Scientist: The starting design is an antibody Fv against a cell division inhibitor from Thalassotalea.

Target: MNNLTTVSTTAKRPIHWLNVKSIQEVSQASLQYVDICKRHALDKKWVLLVNPEGEAIAALNDLPHLDKSKILKVNTTKTPVSFDNIKSALCKGNCSAVVLCNPCLKQQEIAELQKYARLGKTECVVLTNNKTIH

Starting design: VH: QVQLVQSGAEVKKPGSSVKVSCKASGGSLSNYLVSWVRQAPGQGLEWMGGILPFLDLANYAQKFQGRVTITADESTSTAYMELSSLRSEDTAVYYCARGQNQLLDMGFWGQGTLVTVSS VL: DIVMTQSPDSLAVSLGERATINCKSSQSLFDEVIDKYMLAWYQQKPGQPPKLLIYWASNRASGVPDRFSGSGSGTDFTLTISSLQAEDVAVYYCQQYGFWYYTFGQGTKVEIK

Predicted complex (target, then binder):
Amino acid sequence: MNNLTTVSTTAKRPIHWLNVKSIQEVSQASLQYVDICKRHALDKKWVLLVNPEGEAIAALNDLPHLDKSKILKVNTTKTPVSFDNIKSALCKGNCSAVVLCNPCLKQQEIAELQKYARLGKTECVVLTNNKTIH
Amino acid sequence: QVQLVQSGAEVKKPGSSVKVSCKASGGSLSNYLVSWVRQAPGQGLEWMGGILPFLDLANYAQKFQGRVTITADESTSTAYMELSSLRSEDTAVYYCARGQNQLLDMGFWGQGTLVTVSS
Amino acid sequence: DIVMTQSPDSLAVSLGERATINCKSSQSLFDEVIDKYMLAWYQQKPGQPPKLLIYWASNRASGVPDRFSGSGSGTDFTLTISSLQAEDVAVYYCQQYGFWYYTFGQGTKVEIK
Repeated sequence: MNNLTTVSTTAKRPIHWLNVKSIQEVSQASLQYVDICKRHALDKKWVLLVNPEGEAIAALNDLPHLDKSKILKVNTTKTPVSFDNIKSALCKGNCSAVVLCNPCLKQQEIAELQKYARLGKTECVVLTNNKTIH
Repeated sequence: QVQLVQSGAEVKKPGSSVKVSCKASGGSLSNYLVSWVRQAPGQGLEWMGGILPFLDLANYAQKFQGRVTITADESTSTAYMELSSLRSEDTAVYYCARGQNQLLDMGFWGQGTLVTVSS
Repeated sequence: DIVMTQSPDSLAVSLGERATINCKSSQSLFDEVIDKYMLAWYQQKPGQPPKLLIYWASNRASGVPDRFSGSGSGTDFTLTISSLQAEDVAVYYCQQYGFWYYTFGQGTKVEIK
């Protein structure tokens, strides 16, 4: 279940700045990475991947026309990424998308991501192995 | 074209700190890794660390961990490197560099800042 | 940390002849997501900051003459100057940026024989 939907989209095509996806298998994660990168293929801004699963992101190799130079990976085991780092990435307009893979964030912090994503016009996708993220 | 202008040369005593600035004009630092690289007299290049300003995230080489702090002020398009507990072997030219062709390369370089540590 | 080793430490080459500089990394520099080798080459002339020559192992940076070329894969990389000019006298550095803690090779001095 998506954690957050923009309530203000009554008269125009909805823009879902925050999408929370429950991922149980690697193949589901692979489909999300492919879908996200396709949606942003024509944008010249970063697609930021935070702590992506290596097996799942290998699916991007099946997209021969994707400009992969726009994809930035940050692995938290060597470079810790905090809520403040994520907020900065979302609100400053440097990224077209930010993908958070099993982030160590409080439920309140996840709920706040939509605000920052909207401010920066940056799609935020949270991939989690929890069945519910309220 | 982006131009990186660094603060002027400094003479410091051992045990003190130095803070070098790097101001960008003709472009932004926000989208790019801003690196600090030093070169002791007659020696090679040594990467000290860098910052991704849009993430407000800095990484440091293990050798400098605990002594170096790298920051960026996006409102003034200026990056800073502060090195503490200075020793004579810290005498070097300190360069800032920013990406040019890709976000993570070092395609634009500042003019360098000589820091001399002497008693 | 990733160790970058250059050979030779210095090289004397006659004008118009080929200069070849090798660089070896302790680990592969291939990034599977972007499908590129994260290896750069820099030129540094006396009294000047370094200048980027090559990125992604083989891509010439803007304004770099055609006589400079980069090649290699995995852990083994080469910078070639096909016809050495007087202005090419410099120290050349390879540098990895495939890992967040960047490292340089020790440098190779190129001189006119």

How does it sit?

Colleague: Every structure and outcome here is computed, not measured. HC and LC mark the binder's heavy and light chains, each numbered sequentially.

In CDR-H2, HC Phe54 rests against target Trp46, Leu72, Asn94 and Cys95, while the loop's backbone hydrogen-bonds to the target helix carrying Asn85, Ser88 and Lys92. HC Ser30 and Asn31 hydrogen-bond to target Asn94. In CDR-L1, LC Val33 meets target Ile57, Ile71 and Lys73, and LC Asp31 forms a salt bridge with that lysine.

Scientist: LC Asp35, also in CDR-L1, has no steady partner on the target. After LC D35Q, is binding predicted to be more or less avid?

Colleague: More avid, it seems, so this mutant becomes the current lead. The glutamine lies against target Asn61, in a helix, and hydrogen-bonds to it. The longer, neutral side chain probably reaches a partner that aspartate cannot.

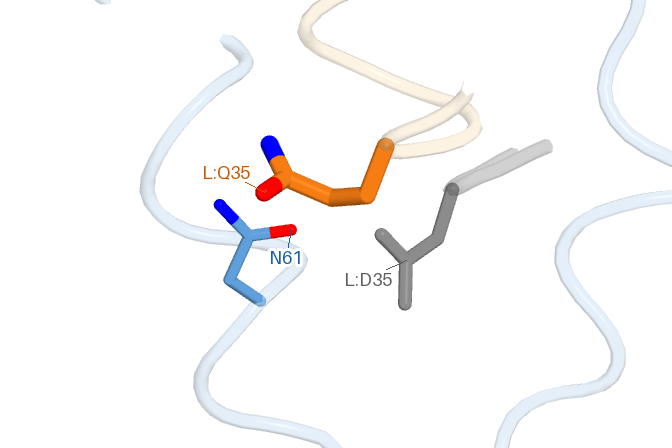
LC D35Q beside target Asn61, with the old side chain gray, the new one orange and the target blue. Here and below, any dashes link polar atoms that lie close in one sampled model; a bond that most other predictions lack is treated as absent in the text.

Scientist: HC Q102G comes with LC V33I. HC Gln102, in CDR-H3, makes no lasting contact, while the valine touches target Ile57, Ile71 and Lys73. Briefly, how does the pair affect binding?

Colleague: It boosts predicted binding, and both changes stay. The glycine makes no lasting contact either, the isoleucine keeps the valine's partners, and LC Asp31 loses its salt bridge. Isoleucine may fill this largely hydrophobic patch better, but neither change can be credited alone.

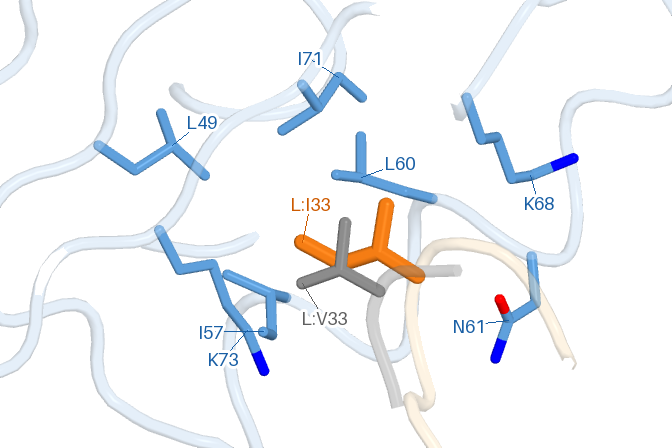
LC V33I among target residues including Ile57, Ile71 and Lys73.

Scientist: In the current lead, HC Leu55 of CDR-H2 touches target Ala89, and its backbone hydrogen-bonds to target Asn85. Verdict on HC L55M?

Colleague: Detrimental, by prediction, so leucine stays. Methionine keeps both contacts and reaches target Leu48, and the LC Asp31 salt bridge returns. These contacts don't explain the decline.

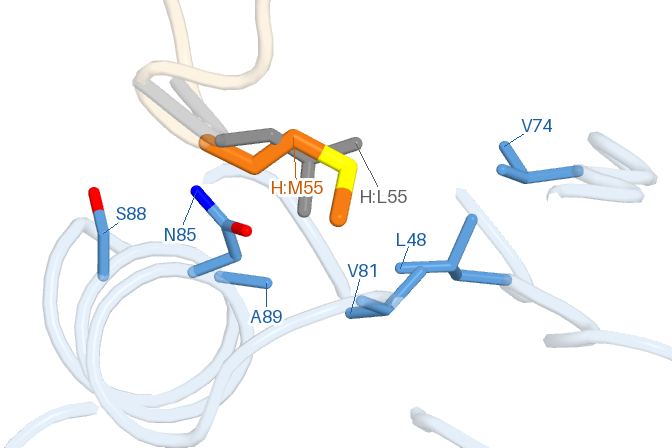
HC L55M near target Leu48, Asn85 and Ala89.

Scientist: Take HC N101D, HC L103R and LC E32D together. In CDR-H3, HC Asn101 has no steady contact and HC Leu103 leans on target Trp46 and Leu72. In CDR-L1, the LC Glu32 backbone hydrogen-bonds to target Asn61. Does this mutant hold on as well as before?

Colleague: Yes, and it is predicted to hold even better, so all three are kept. Neither new HC residue engages the target steadily, LC Asp32 only grazes target Asn61, and HC Leu55 leaves target Ala89. However, HC Ser30 regains a hydrogen bond to target Asn94, and HC Asn31 gains hydrogen bonds to target Trp46. The benefit may come indirectly from a better-seated CDR-H1, though which change is responsible is unknown.

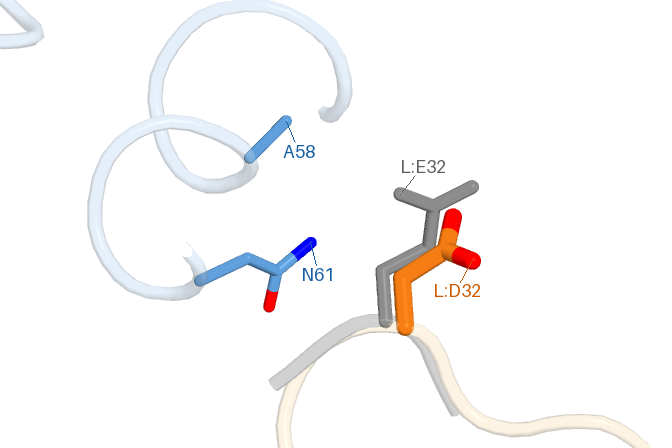
LC E32D beside target Ala58 and Asn61.

Scientist: HC Phe54 now nestles among target Trp46, Leu72, Ala89, Asn94 and Cys95, with backbone hydrogen bonds to target Ser88 and Ala89. Is binding more or less avid after HC F54Q?

Colleague: Far less avid, the prediction suggests, and phenylalanine stays. The mutant cannot be placed reliably on the target, so its contacts are unknown. A flexible, polar glutamine probably cannot replace the ring against those mostly nonpolar neighbors.

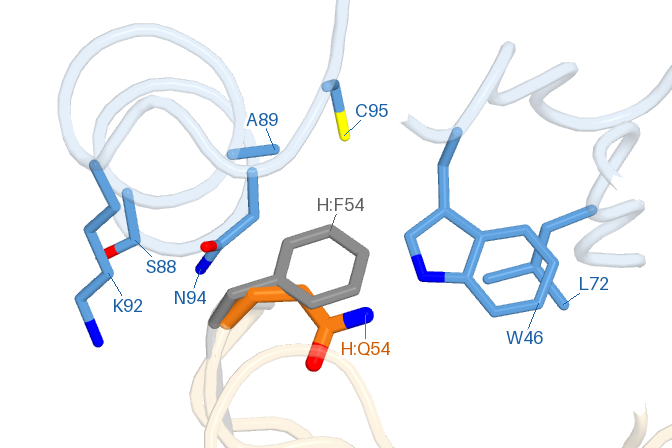
HC F54Q at the site lined by target Trp46, Leu72, Ala89, Asn94 and Cys95.

Scientist: HC Asn31 hydrogen-bonds to target Trp46 and Asn94, and HC Leu57, in CDR-H2, touches target Asn85. What do HC N31R and HC L57I together do to binding?

Colleague: They erode it in the model, so neither is kept. Arginine retains the backbone bond to target Trp46 and touches target Asn94, but loses the other hydrogen bonds. Isoleucine adds target Thr79 to its contacts. Elsewhere, HC Leu104, LC Ile34 and LC Trp100 pick up target Trp46, Lys68 and Thr79, respectively. The lost bonds may outweigh these gains, though either change could be at fault.

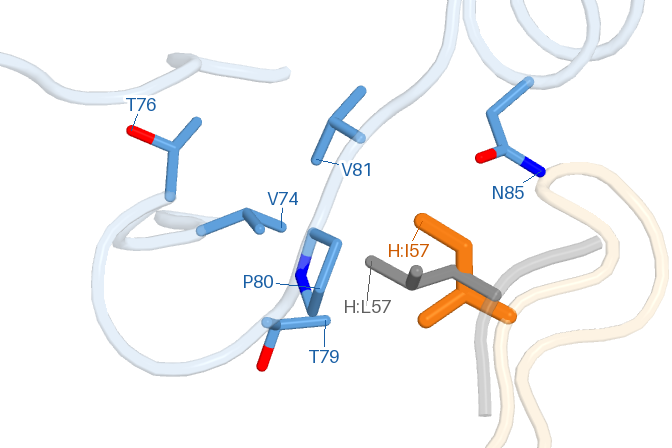
HC L57I near target Thr79, Val81 and Asn85.

Scientist: LC Ile33 sits against target Ile57, Ile71 and Lys73. What is the verdict on LC I33R?

Colleague: Detrimental to computed binding, so isoleucine remains. Arginine hydrogen-bonds to the target backbone at Lys68 and Ile71 and still touches the latter, but gives up target Ile57 and Lys73. The patch probably prefers a compact hydrophobic group to a positive charge near lysines.

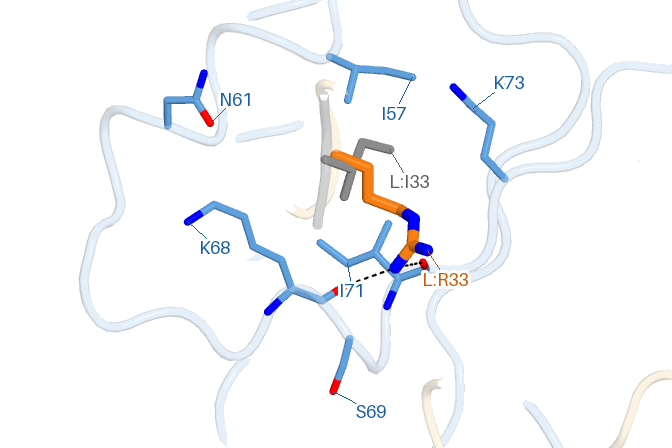
LC I33R among target Ile57, Lys68, Ile71 and Lys73.

Scientist: Another mutant combines HC F54Y, LC F99W and LC Y101D. HC Phe54 occupies its site by target Trp46 and Leu72. In CDR-L3, LC Phe99 rests on target Lys73 and LC Tyr101 just brushes target Lys78. Does it hold on as well as the current lead?

Colleague: No, it is expected to hold on far less well, and all three are dropped. No trustworthy bound arrangement emerges. Tyrosine's hydroxyl may be hard to accommodate at the phenylalanine site, but the LC changes could also be responsible.

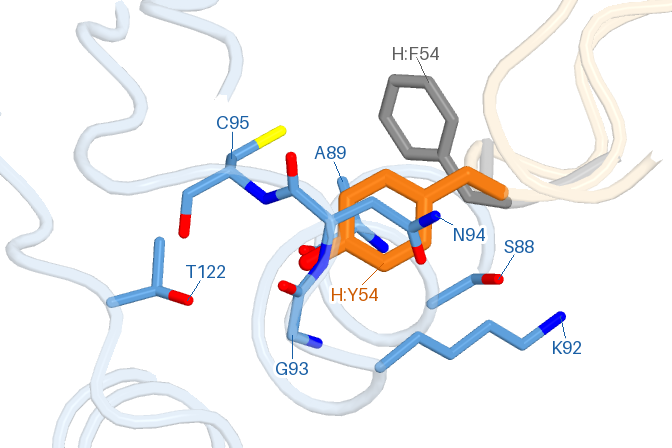
HC F54Y laid onto the earlier design's pose, near target Ala89, Asn94 and Cys95.

Scientist: LC F99T alone replaces that ring resting on target Lys73. More avid or less?

Colleague: More avid, by prediction, and it joins the current lead. Threonine has no steady target contact, but neighboring LC Trp100 now lies against target Lys73. The smaller residue may give the tryptophan room to settle.

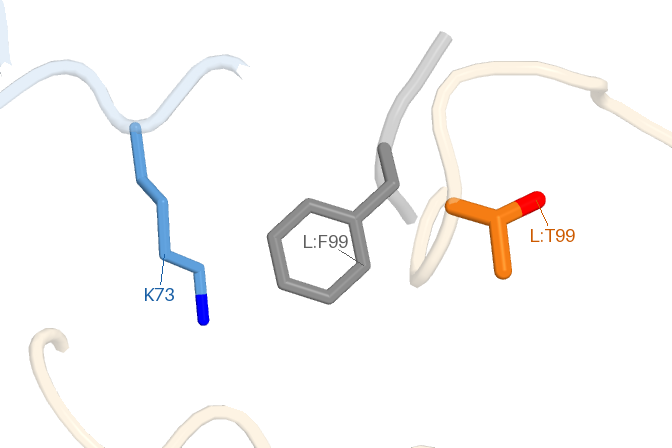
LC F99T beside target Lys73.

Scientist: HC Ser30, in CDR-H1, hydrogen-bonds to Asn94 in a target loop. What does HC S30P do?

Colleague: It erodes predicted binding, so serine stays. Proline scarcely reaches target Asn94, and LC Trp100 leaves target Lys73, although LC Ile34 gains target Lys68. The likely cost is the hydrogen bond, since proline has neither a hydroxyl nor a backbone NH.

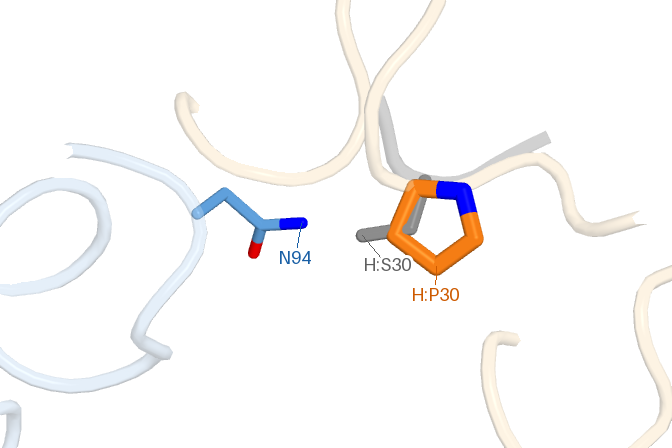
HC S30P beside target Asn94.

Scientist: HC Leu55 now touches target Val74 and Asn85, keeping its backbone bond to the latter. Verdict on HC L55M in this background?

Colleague: About neutral in the model, and the current lead stands. Methionine keeps the backbone bond and touches target Leu48, Asn85 and Ala89. LC Ile34 gains target Lys68, while HC Phe54 loses its backbone bond to target Ala89. In both backgrounds, methionine's extra reach apparently buys nothing.

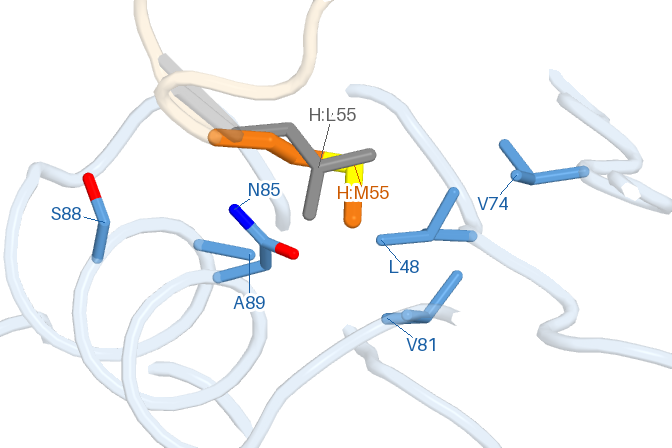
HC L55M among target Leu48, Val74, Asn85 and Ala89.

Scientist: HC Ser28, in CDR-H1, has no consistent target contact. Does the HC S28G mutant hold on as well as before?

Colleague: Yes, about as well, by prediction, and the change isn't adopted. Glycine finds no partner either, so this side chain probably matters little to the interface.

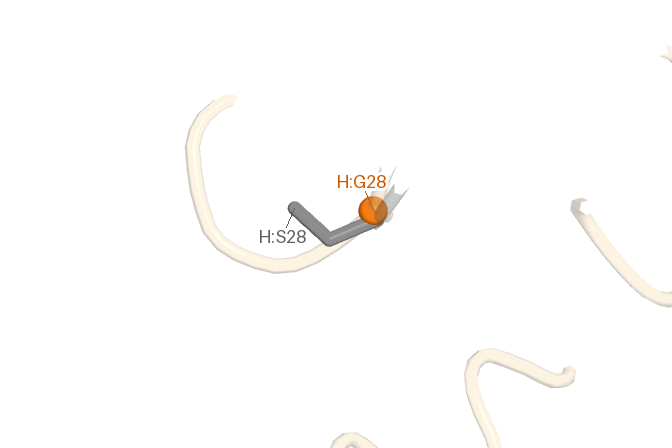
HC S28G, with no target residue close enough to be drawn.

Scientist: Consider HC F54S, HC D56L and HC N59T, all in CDR-H2. HC Phe54 has its usual partners around target Trp46, the HC Asp56 backbone bonds to target Asn85, and HC Asn59 skims target Thr76 and Thr79. Is the mutant more or less avid?

Colleague: Far less avid, as computed, so none is carried forward. The model finds no dependable way to seat it. Losing the ring is a plausible cause, given HC F54Q, but the other changes may contribute.

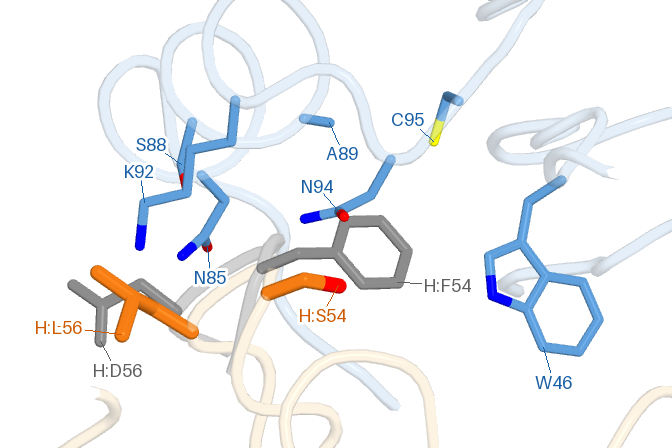
HC F54S and HC D56L near target Trp46, Asn85, Ala89 and Asn94.

Scientist: HC Leu57 touches target Asn85. How does HC L57W affect binding?

Colleague: It boosts predicted binding and is kept. Tryptophan spreads across target Val74, Thr77, Thr79, Val81 and Asn85, and hydrogen-bonds to the backbone of target Thr79, although LC Trp100 no longer rests against target Lys73. The broad indole probably suits this loop surface by covering it while offering a hydrogen-bond donor.

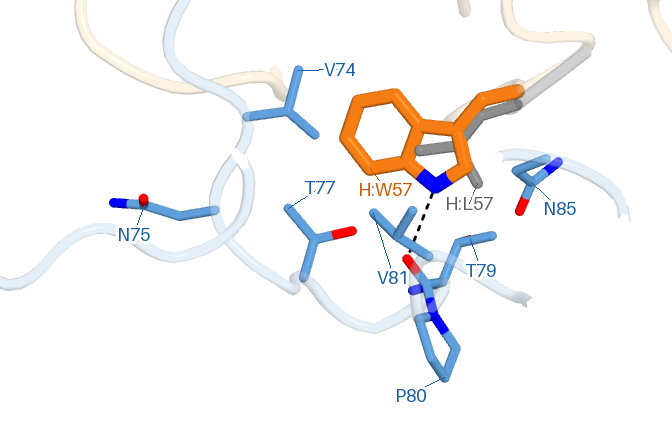
HC L57W among target Val74, Thr77, Thr79, Val81 and Asn85.

Scientist: Which design is best overall?

Colleague: That one, with a confidently modelled interface and far better predicted binding than the start. It carries HC L57W, N101D, Q102G and L103R, plus LC E32D, V33I, D35Q and F99T.

Final design: VH: QVQLVQSGAEVKKPGSSVKVSCKASGGSLSNYLVSWVRQAPGQGLEWMGGILPFLDWANYAQKFQGRVTITADESTSTAYMELSSLRSEDTAVYYCARGQDGRLDMGFWGQGTLVTVSS VL: DIVMTQSPDSLAVSLGERATINCKSSQSLFDDIIQKYMLAWYQQKPGQPPKLLIYWASNRASGVPDRFSGSGSGTDFTLTISSLQAEDVAVYYCQQYGTWYYTFGQGTKVEIK

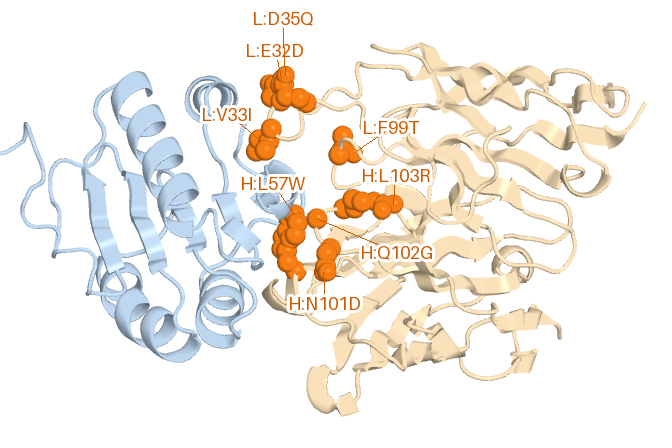
The whole final complex, with the target pale blue, the binder pale orange and side chains that differ from the start as orange spheres.

Scientist: So what does this target want from a binder?

Colleague: The predictions favor an aromatic core in CDR-H2: HC Phe54 against target Trp46 and Leu72, HC Trp57 across the target loop around Thr79, and backbone hydrogen bonds along the target helix from Asn85 to Lys92. Beside it, they favor small polar side chains, HC Ser30 and Asn31, bonding to target Asn94 and Trp46.

On the LC, they favor hydrophobic Ile33 against target Ile57 and Ile71, Gln35 reaching target Asn61, and a small Thr99 next to Trp100, which ends up against target Leu72, Val74 and Thr77.

They argue against replacing HC Phe54, or placing proline at HC position 30 or arginine at LC position 33, and methionine at HC position 55 offers no gain. Added contacts alone do not ensure better predicted binding, especially when they displace hydrogen bonds or hydrophobic contacts that already suit the target.